The target was a bacterial KTSC domain-containing protein.

Target sequence: MEMIPVNSSNLAAIGYDPDSAVLYIEFKDGSAYEYFDVPQHEYDGLMAADSHGTYAHQNIYKRYRQNKIR

Starting nanobody, numbered sequentially along the chain: EVQLVESGGGLVQPGGSLRLSCAASGFTFSHYVMSWVRQAPGKGLEWIGRILSAGNTEYNPSLQSLVTISRDNSKNTLYLQMNSLRAEDTATYYCARMKTFRIGDFDYWGQGTTVTVSS

Predicted complex (target, then binder):
Amino acid sequence: MEMIPVNSSNLAAIGYDPDSAVLYIEFKDGSAYEYFDVPQHEYDGLMAADSHGTYAHQNIYKRYRQNKIR
Amino acid sequence: EVQLVESGGGLVQPGGSLRLSCAASGFTFSHYVMSWVRQAPGKGLEWIGRILSAGNTEYNPSLQSLVTISRDNSKNTLYLQMNSLRAEDTATYYCARMKTFRIGDFDYWGQGTTVTVSS
Repeated sequence: MEMIPVNSSNLAAIGYDPDSAVLYIEFKDGSAYEYFDVPQHEYDGLMAADSHGTYAHQNIYKRYRQNKIR
Repeated sequence: EVQLVESGGGLVQPGGSLRLSCAASGFTFSHYVMSWVRQAPGKGLEWIGRILSAGNTEYNPSLQSLVTISRDNSKNTLYLQMNSLRAEDTATYYCARMKTFRIGDFDYWGQGTTVTVSS
């Protein structure tokens, strides 16, 4: 699964697996999370946003079940 | 076509050091999380550690004092530095591209390079 680097103060890279509907985020502090049951259109919206961090805060972090990977 | 080619294995004395390389091609190396895995003779696979696409590392706690994983994205190369080697570190060492962040979920493997630690 490919991780796309992003220009963000907190996010380092974002990846998405459409087959499993799992969103992956690497953070600049070295942590990483997976978010479950994220539809394709949410990923598309996140990647098209002017601010990836703001979009994720508003639409991702509290809406989808998550697991801290490291 | 995705290819991963390990090199740098060989015979080394106990207490010695060795750096393994994995040359990657056929994909955007810098966009992938990469792992090192080893298999001792007659044993199962043991995950050594991984390096995230942003460069942060995570290690198997039992091995973390002995190993360092690094990457050079300009050379499409993954590295494994091993120090203070022991006979029990004798194994075939593989680099693997992670399919997901879940340990054990790999979609491409190298052929492996063999390290023998013997006096």

All structures and effects on binding were computed rather than measured.

The first step changed the binder's Y to M at position 32 and A to V at position 54. Y32, in CDR1, had rested against target M1 and E2, while the backbone of A54, in CDR2, hydrogen-bonded to target E26. Put simply, the pair was predicted to make the binder stick less tightly. No reliable structure emerged to show which mutation was responsible, and the starting design remained the parent.

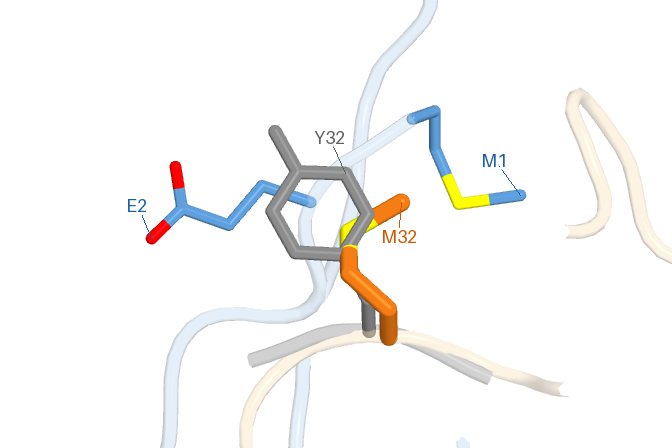
Y to M at position 32 beside target M1 and E2, with the old side chain gray, the new one orange and target residues blue. Dashes in these pictures mark polar contacts in a single prediction; the text goes by what most predictions agree on, which may be fewer bonds.

The second step combined R to E at position 50, in CDR2, with F to S at position 101, in CDR3. R50 had only grazed target I69 and R70, whereas F101 lay against target M1, M3, Y24, E26, A32 and I69. Predicted binding was greatly weakened relative to the parent. The variant could not be placed confidently. Losing so well-surrounded a ring was a plausible cause, although the charge reversal may also have contributed.

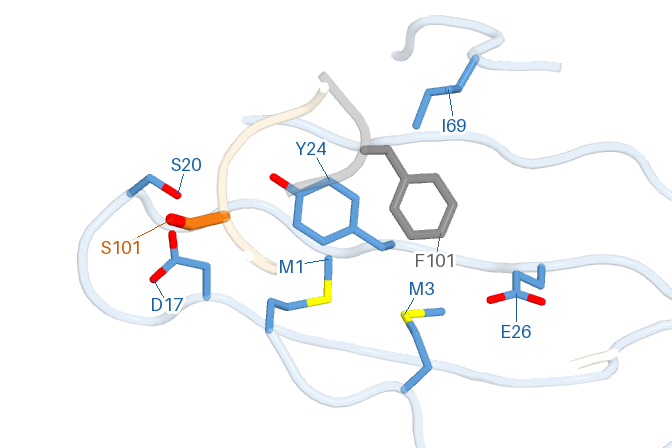
F to S at position 101, laid onto the parent's pose, with target M1, M3, Y24 and I69.

Next came L to F at position 52, where the CDR2 leucine had touched only target E26. The mutation likely favored complex formation, according to the prediction, and the variant became the parent. Phenylalanine kept that contact and reached target I69 and R70, although binder E58 lost its packing against R70 and binder F101 against E26. The broader ring probably covered more of the target's strand surface.

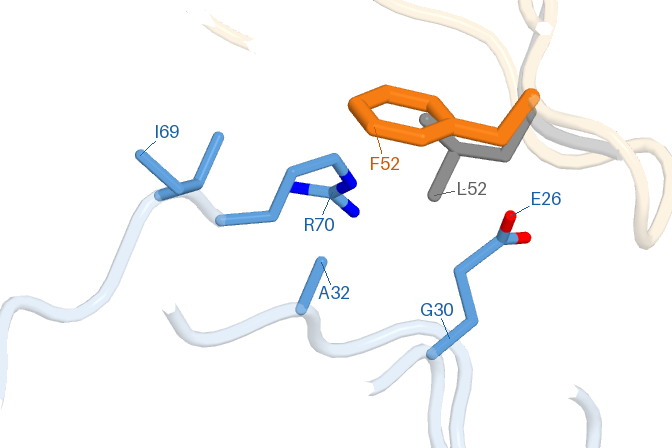
L to F at position 52, with target E26, I69 and R70.

The fourth step paired A to K at position 54 with N to Q at position 56. In CDR2, A54 had offered its backbone to target E26, and N56 had leaned on target G30. The variant's computed binding fell far short of the parent's. No dependable pose was found. Either longer side chain might have fitted poorly, but their effects were not separated.

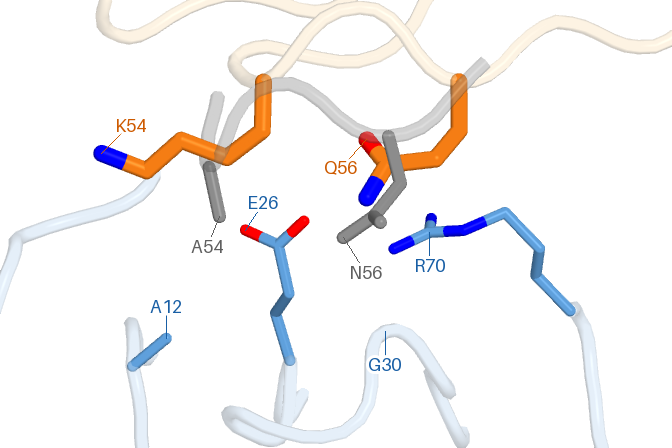
A to K at position 54 and N to Q at position 56, with target A12, E26, G30 and R70.

The fifth step changed S to V at position 53. This CDR2 serine had touched target M3 and hydrogen-bonded to target E26 through both backbone and side chain. The mutation was predicted to make the binder stick more tightly, and it was carried forward. Valine kept the backbone bond and the M3 contact and added target A13, while binder H31 stopped packing against M3. Nonpolar contact here was apparently worth more than the hydroxyl's hydrogen bond.

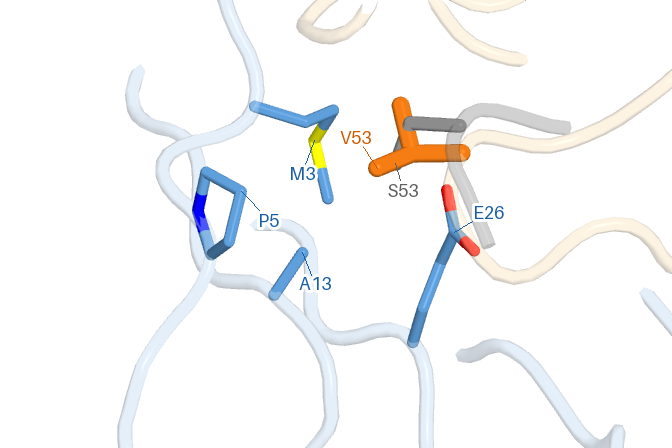
S to V at position 53, with target M3, P5, A13 and E26.

The sixth step joined E to D at position 58 with R to H at position 102. E58, in CDR2, had scarcely reached target R70, and R102, in CDR3, had formed a salt bridge with target E34. Predicted binding improved, and both mutations entered the parent. D58 lay against R70 in a salt bridge, while H102 packed against and hydrogen-bonded to E34. The shorter acid may have placed its charge better, but neither mutation could be credited alone.

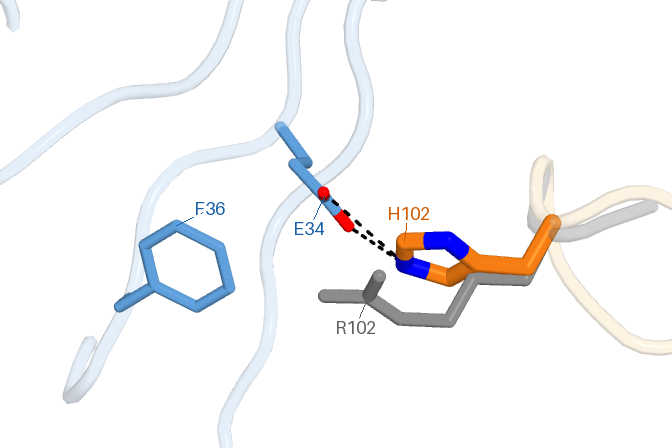
R to H at position 102, with target E34 and F36.

F to W at position 101 followed, replacing a ring that touched target M1, M3, Y24, A32 and I69. In the prediction, this left complex formation about as favorable as before, and the parent was retained. Tryptophan added target E26 and Y33, but binder D58 and T100 lost their packing against target R70 and Y24, respectively, and binder H102 lost its hydrogen bond. Gains and losses may have cancelled.

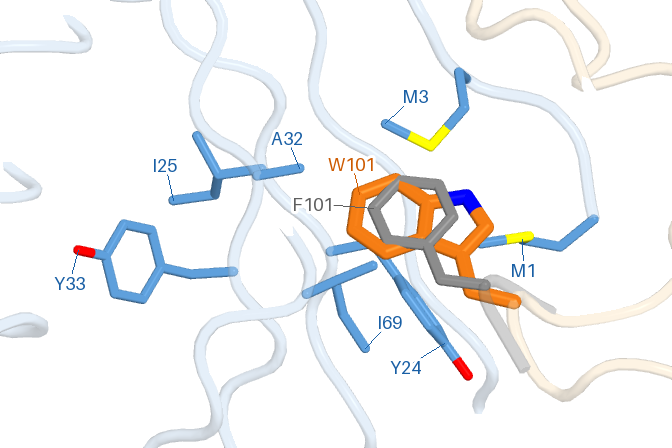
F to W at position 101, with target M1, M3, Y24, A32, Y33 and I69.

The eighth step changed K to R at position 99, a CDR3 residue joined to target M1 by a hydrogen bond between backbones. The variant's modelled binding underperformed the parent's by a wide margin. No trustworthy pose resulted. Since arginine preserved both charge and backbone, the parent's contacts did not explain the loss.

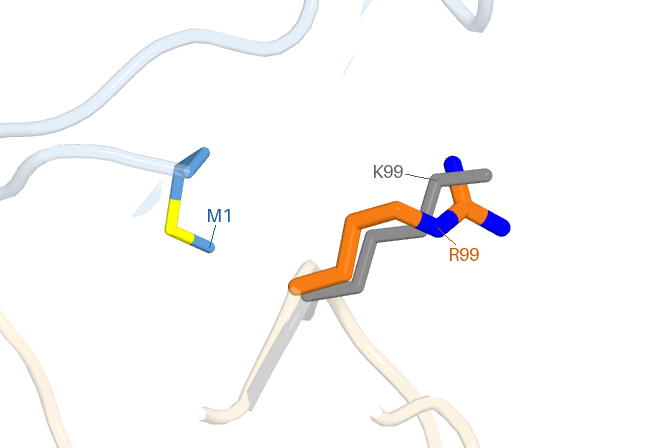
K to R at position 99, laid onto the parent's pose, with target M1.

The ninth step changed T to Y at position 100, where the CDR3 threonine had rested on target Y24. Put simply, the binder was expected to stick far less tightly. Tyrosine instead touched and hydrogen-bonded to target D17, and binder F101 lost contact with target A32. The bulky ring probably gained its new partner at the expense of the loop's existing fit.

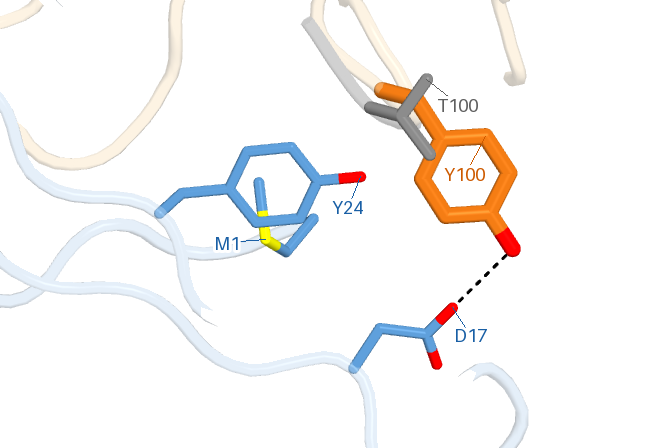
T to Y at position 100, with target M1, D17 and Y24.

The tenth step changed F to D at position 52, whose ring by then lay against target E26 and R70. Computed binding was sharply weakened relative to the parent. The complex could not be modelled with confidence. Aspartate removed the aromatic surface and would have set a negative charge near E26, either of which could have been costly.

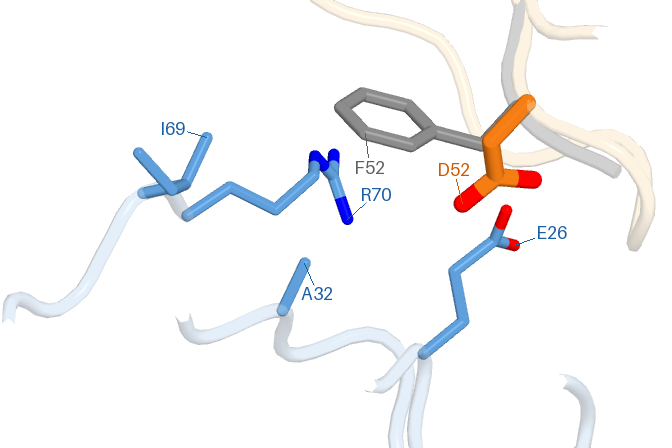
F to D at position 52, laid onto the parent's pose, with target E26, A32, I69 and R70.

Then came R to A at position 50, where the arginine only brushed target I69. The mutation was predicted to disfavor complex formation strongly. No reliable arrangement emerged, and so faint a contact did not account for the result. R50 may have supported neighboring binder side chains or supplied useful positive charge, either of which would also fit the earlier variant carrying glutamate there.

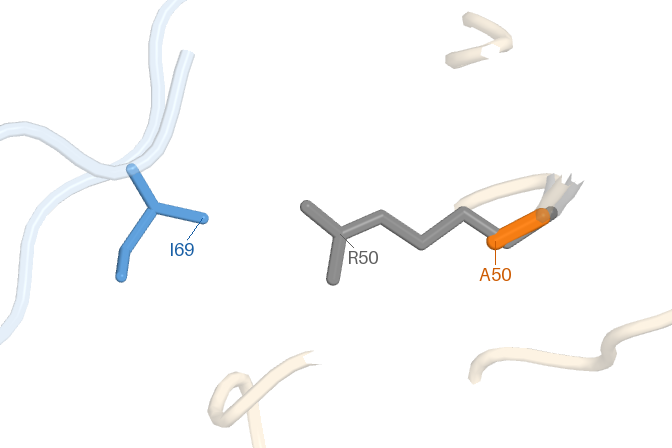
R to A at position 50, laid onto the parent's pose, with target I69.

The twelfth step changed D to Q at position 58, where aspartate had packed against target R70 in a salt bridge. The variant's predicted binding underperformed the parent's. Glutamine hydrogen-bonded to the backbone of target I69 instead, and binder H102 lost its hydrogen bond to target E34. A neutral bond seemed a poor substitute for the charge pair.

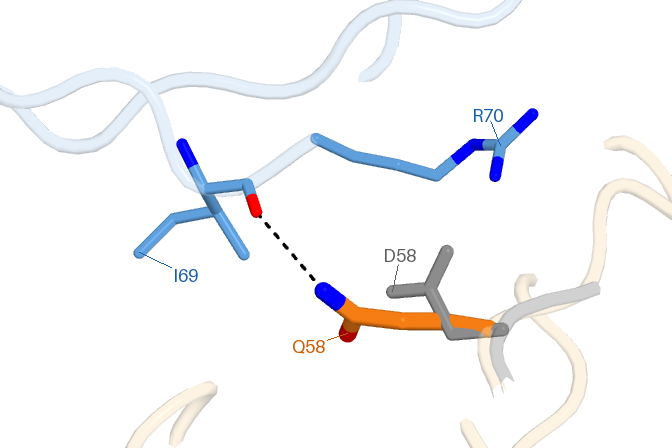
D to Q at position 58, with target I69 and R70.

The thirteenth step combined A to Y at position 54 with F to V at position 101. A54 had bonded to target E26 through its backbone, and F101 had spanned target M1, M3, Y24, A32 and I69. Together the mutations were predicted to make the binder hold much less tightly. Y54 kept the bond and lay against target A12, E26 and K28, but V101 reached only Y24 and I69, and binder T100 left Y24. The lost aromatic coverage was a likely cause, though it was not isolated.

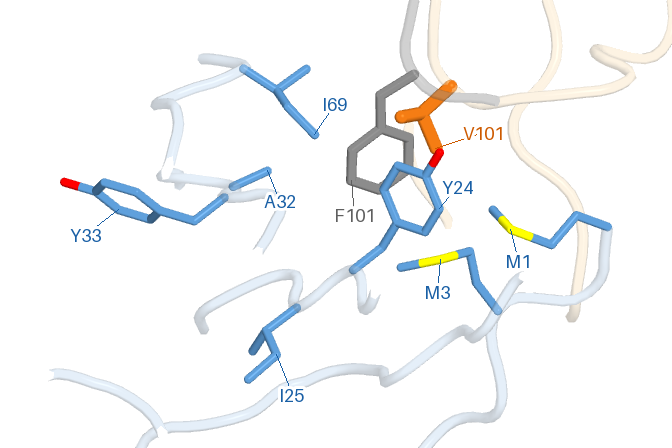
F to V at position 101, with target M1, M3, Y24, A32 and I69.

D to N at position 58 next replaced the salt-bridge partner of target R70 with an amide of similar size. Modelled binding was weakened relative to the parent. Asparagine still lay against R70 but formed no salt bridge. Alongside the glutamine result, this suggested that charge mattered, while the earlier glutamate's marginal contact implied that geometry did too.

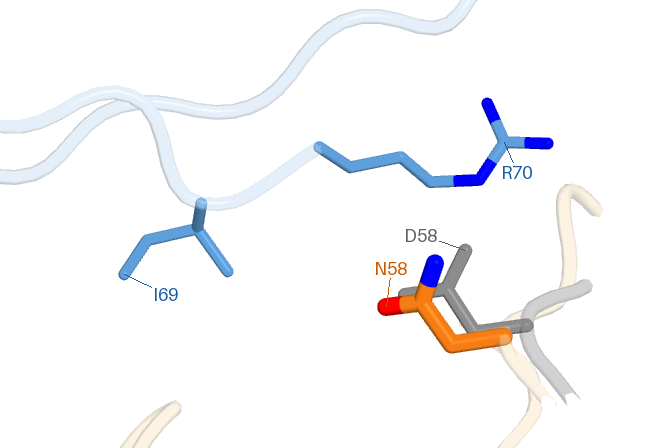
D to N at position 58, with target I69 and R70.

The fifteenth step changed F to Y at position 52, adding a hydroxyl to the ring that touched target E26 and R70. In the prediction, this heavily disfavored complex formation. No pose was convincing. The site may have lacked room or a bonding partner for the hydroxyl, so an aromatic ring alone seemed insufficient.

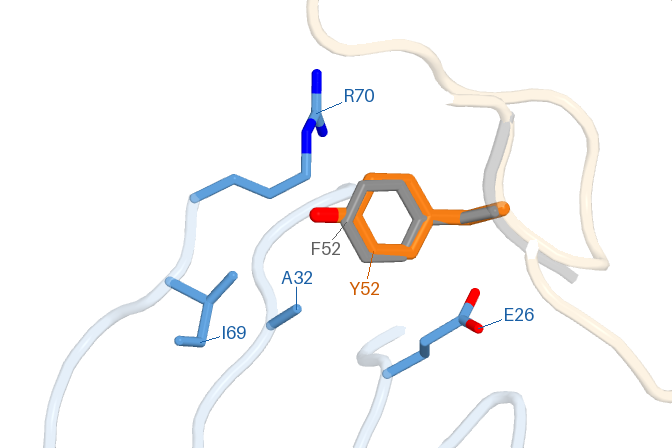
F to Y at position 52, laid onto the parent's pose, with target E26, A32, I69 and R70.

The sixteenth step paired F to G at position 52 with N to Y at position 56. F52 had contacted target E26 and R70, and N56 target G30 and R70. The variant's computed binding fell far below the parent's. G52 hardly reached its former partners, while Y56 lay along target K28, D29 and G30 and bonded to the K28 backbone. The binder also lost the D58 salt bridge and the backbone bonds of A54 and T57, suggesting that one or both mutations had unseated CDR2.

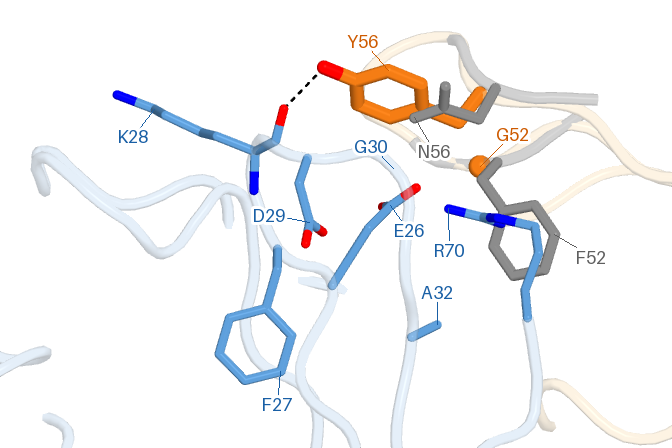
F to G at position 52 and N to Y at position 56, with target E26, K28, D29, G30 and R70.

The seventeenth step changed T to Y at position 57, a CDR2 residue whose backbone hydrogen-bonded to target R70. Put simply, the mutation was predicted to loosen the binder's hold. The backbone bond survived, but neighboring D58 no longer packed against R70, perhaps because the larger side chain shifted the loop.

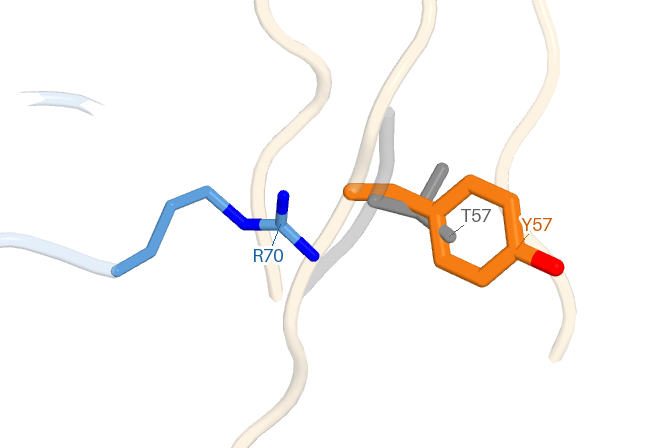
T to Y at position 57, with target R70.

The best design overall was the parent established in the sixth step, with predicted binding far better than the starting design's. It carried L to F at position 52, S to V at position 53, E to D at position 58 and R to H at position 102.

Final sequence: EVQLVESGGGLVQPGGSLRLSCAASGFTFSHYVMSWVRQAPGKGLEWIGRIFVAGNTDYNPSLQSLVTISRDNSKNTLYLQMNSLRAEDTATYYCARMKTFHIGDFDYWGQGTTVTVSS

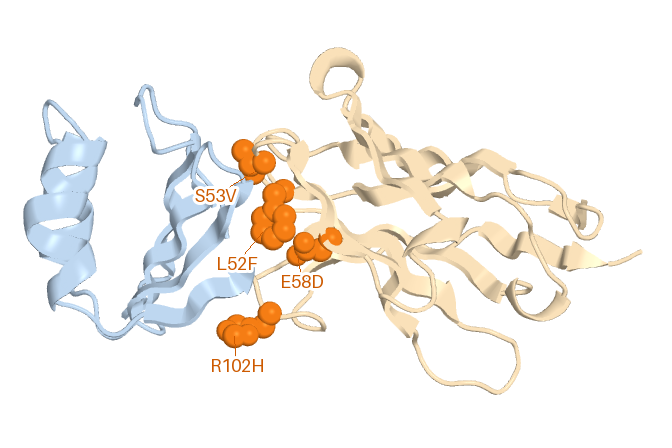
The whole final complex, with the target pale blue, the binder pale orange and side chains that differ from the start as orange spheres.

The predictions favored a binder that laid nonpolar side chains against the target's strands: phenylalanine at position 52 against target E26 and R70, valine at 53 against target M3 and A13, and a large aromatic at 101, phenylalanine or tryptophan, over target M1, M3, Y24, A32 and I69. Around these, they favored aspartate at 58 for target R70, together with histidine at 102 for target E34, although histidine's own contribution was never isolated. Binder H31, Y32 and K99 held the target's N-terminal segment, while the backbones of binder V53, A54 and T57 secured CDR2.

The predictions also favored keeping binder R50 and K99, despite their modest contacts. They disfavored aspartate or tyrosine at 52, neutral amides at 58 and tyrosine at 57 or 100. Paired mutations that shrank position 52 or 101, or enlarged 54 or 56, also fared poorly, even when they added new contacts.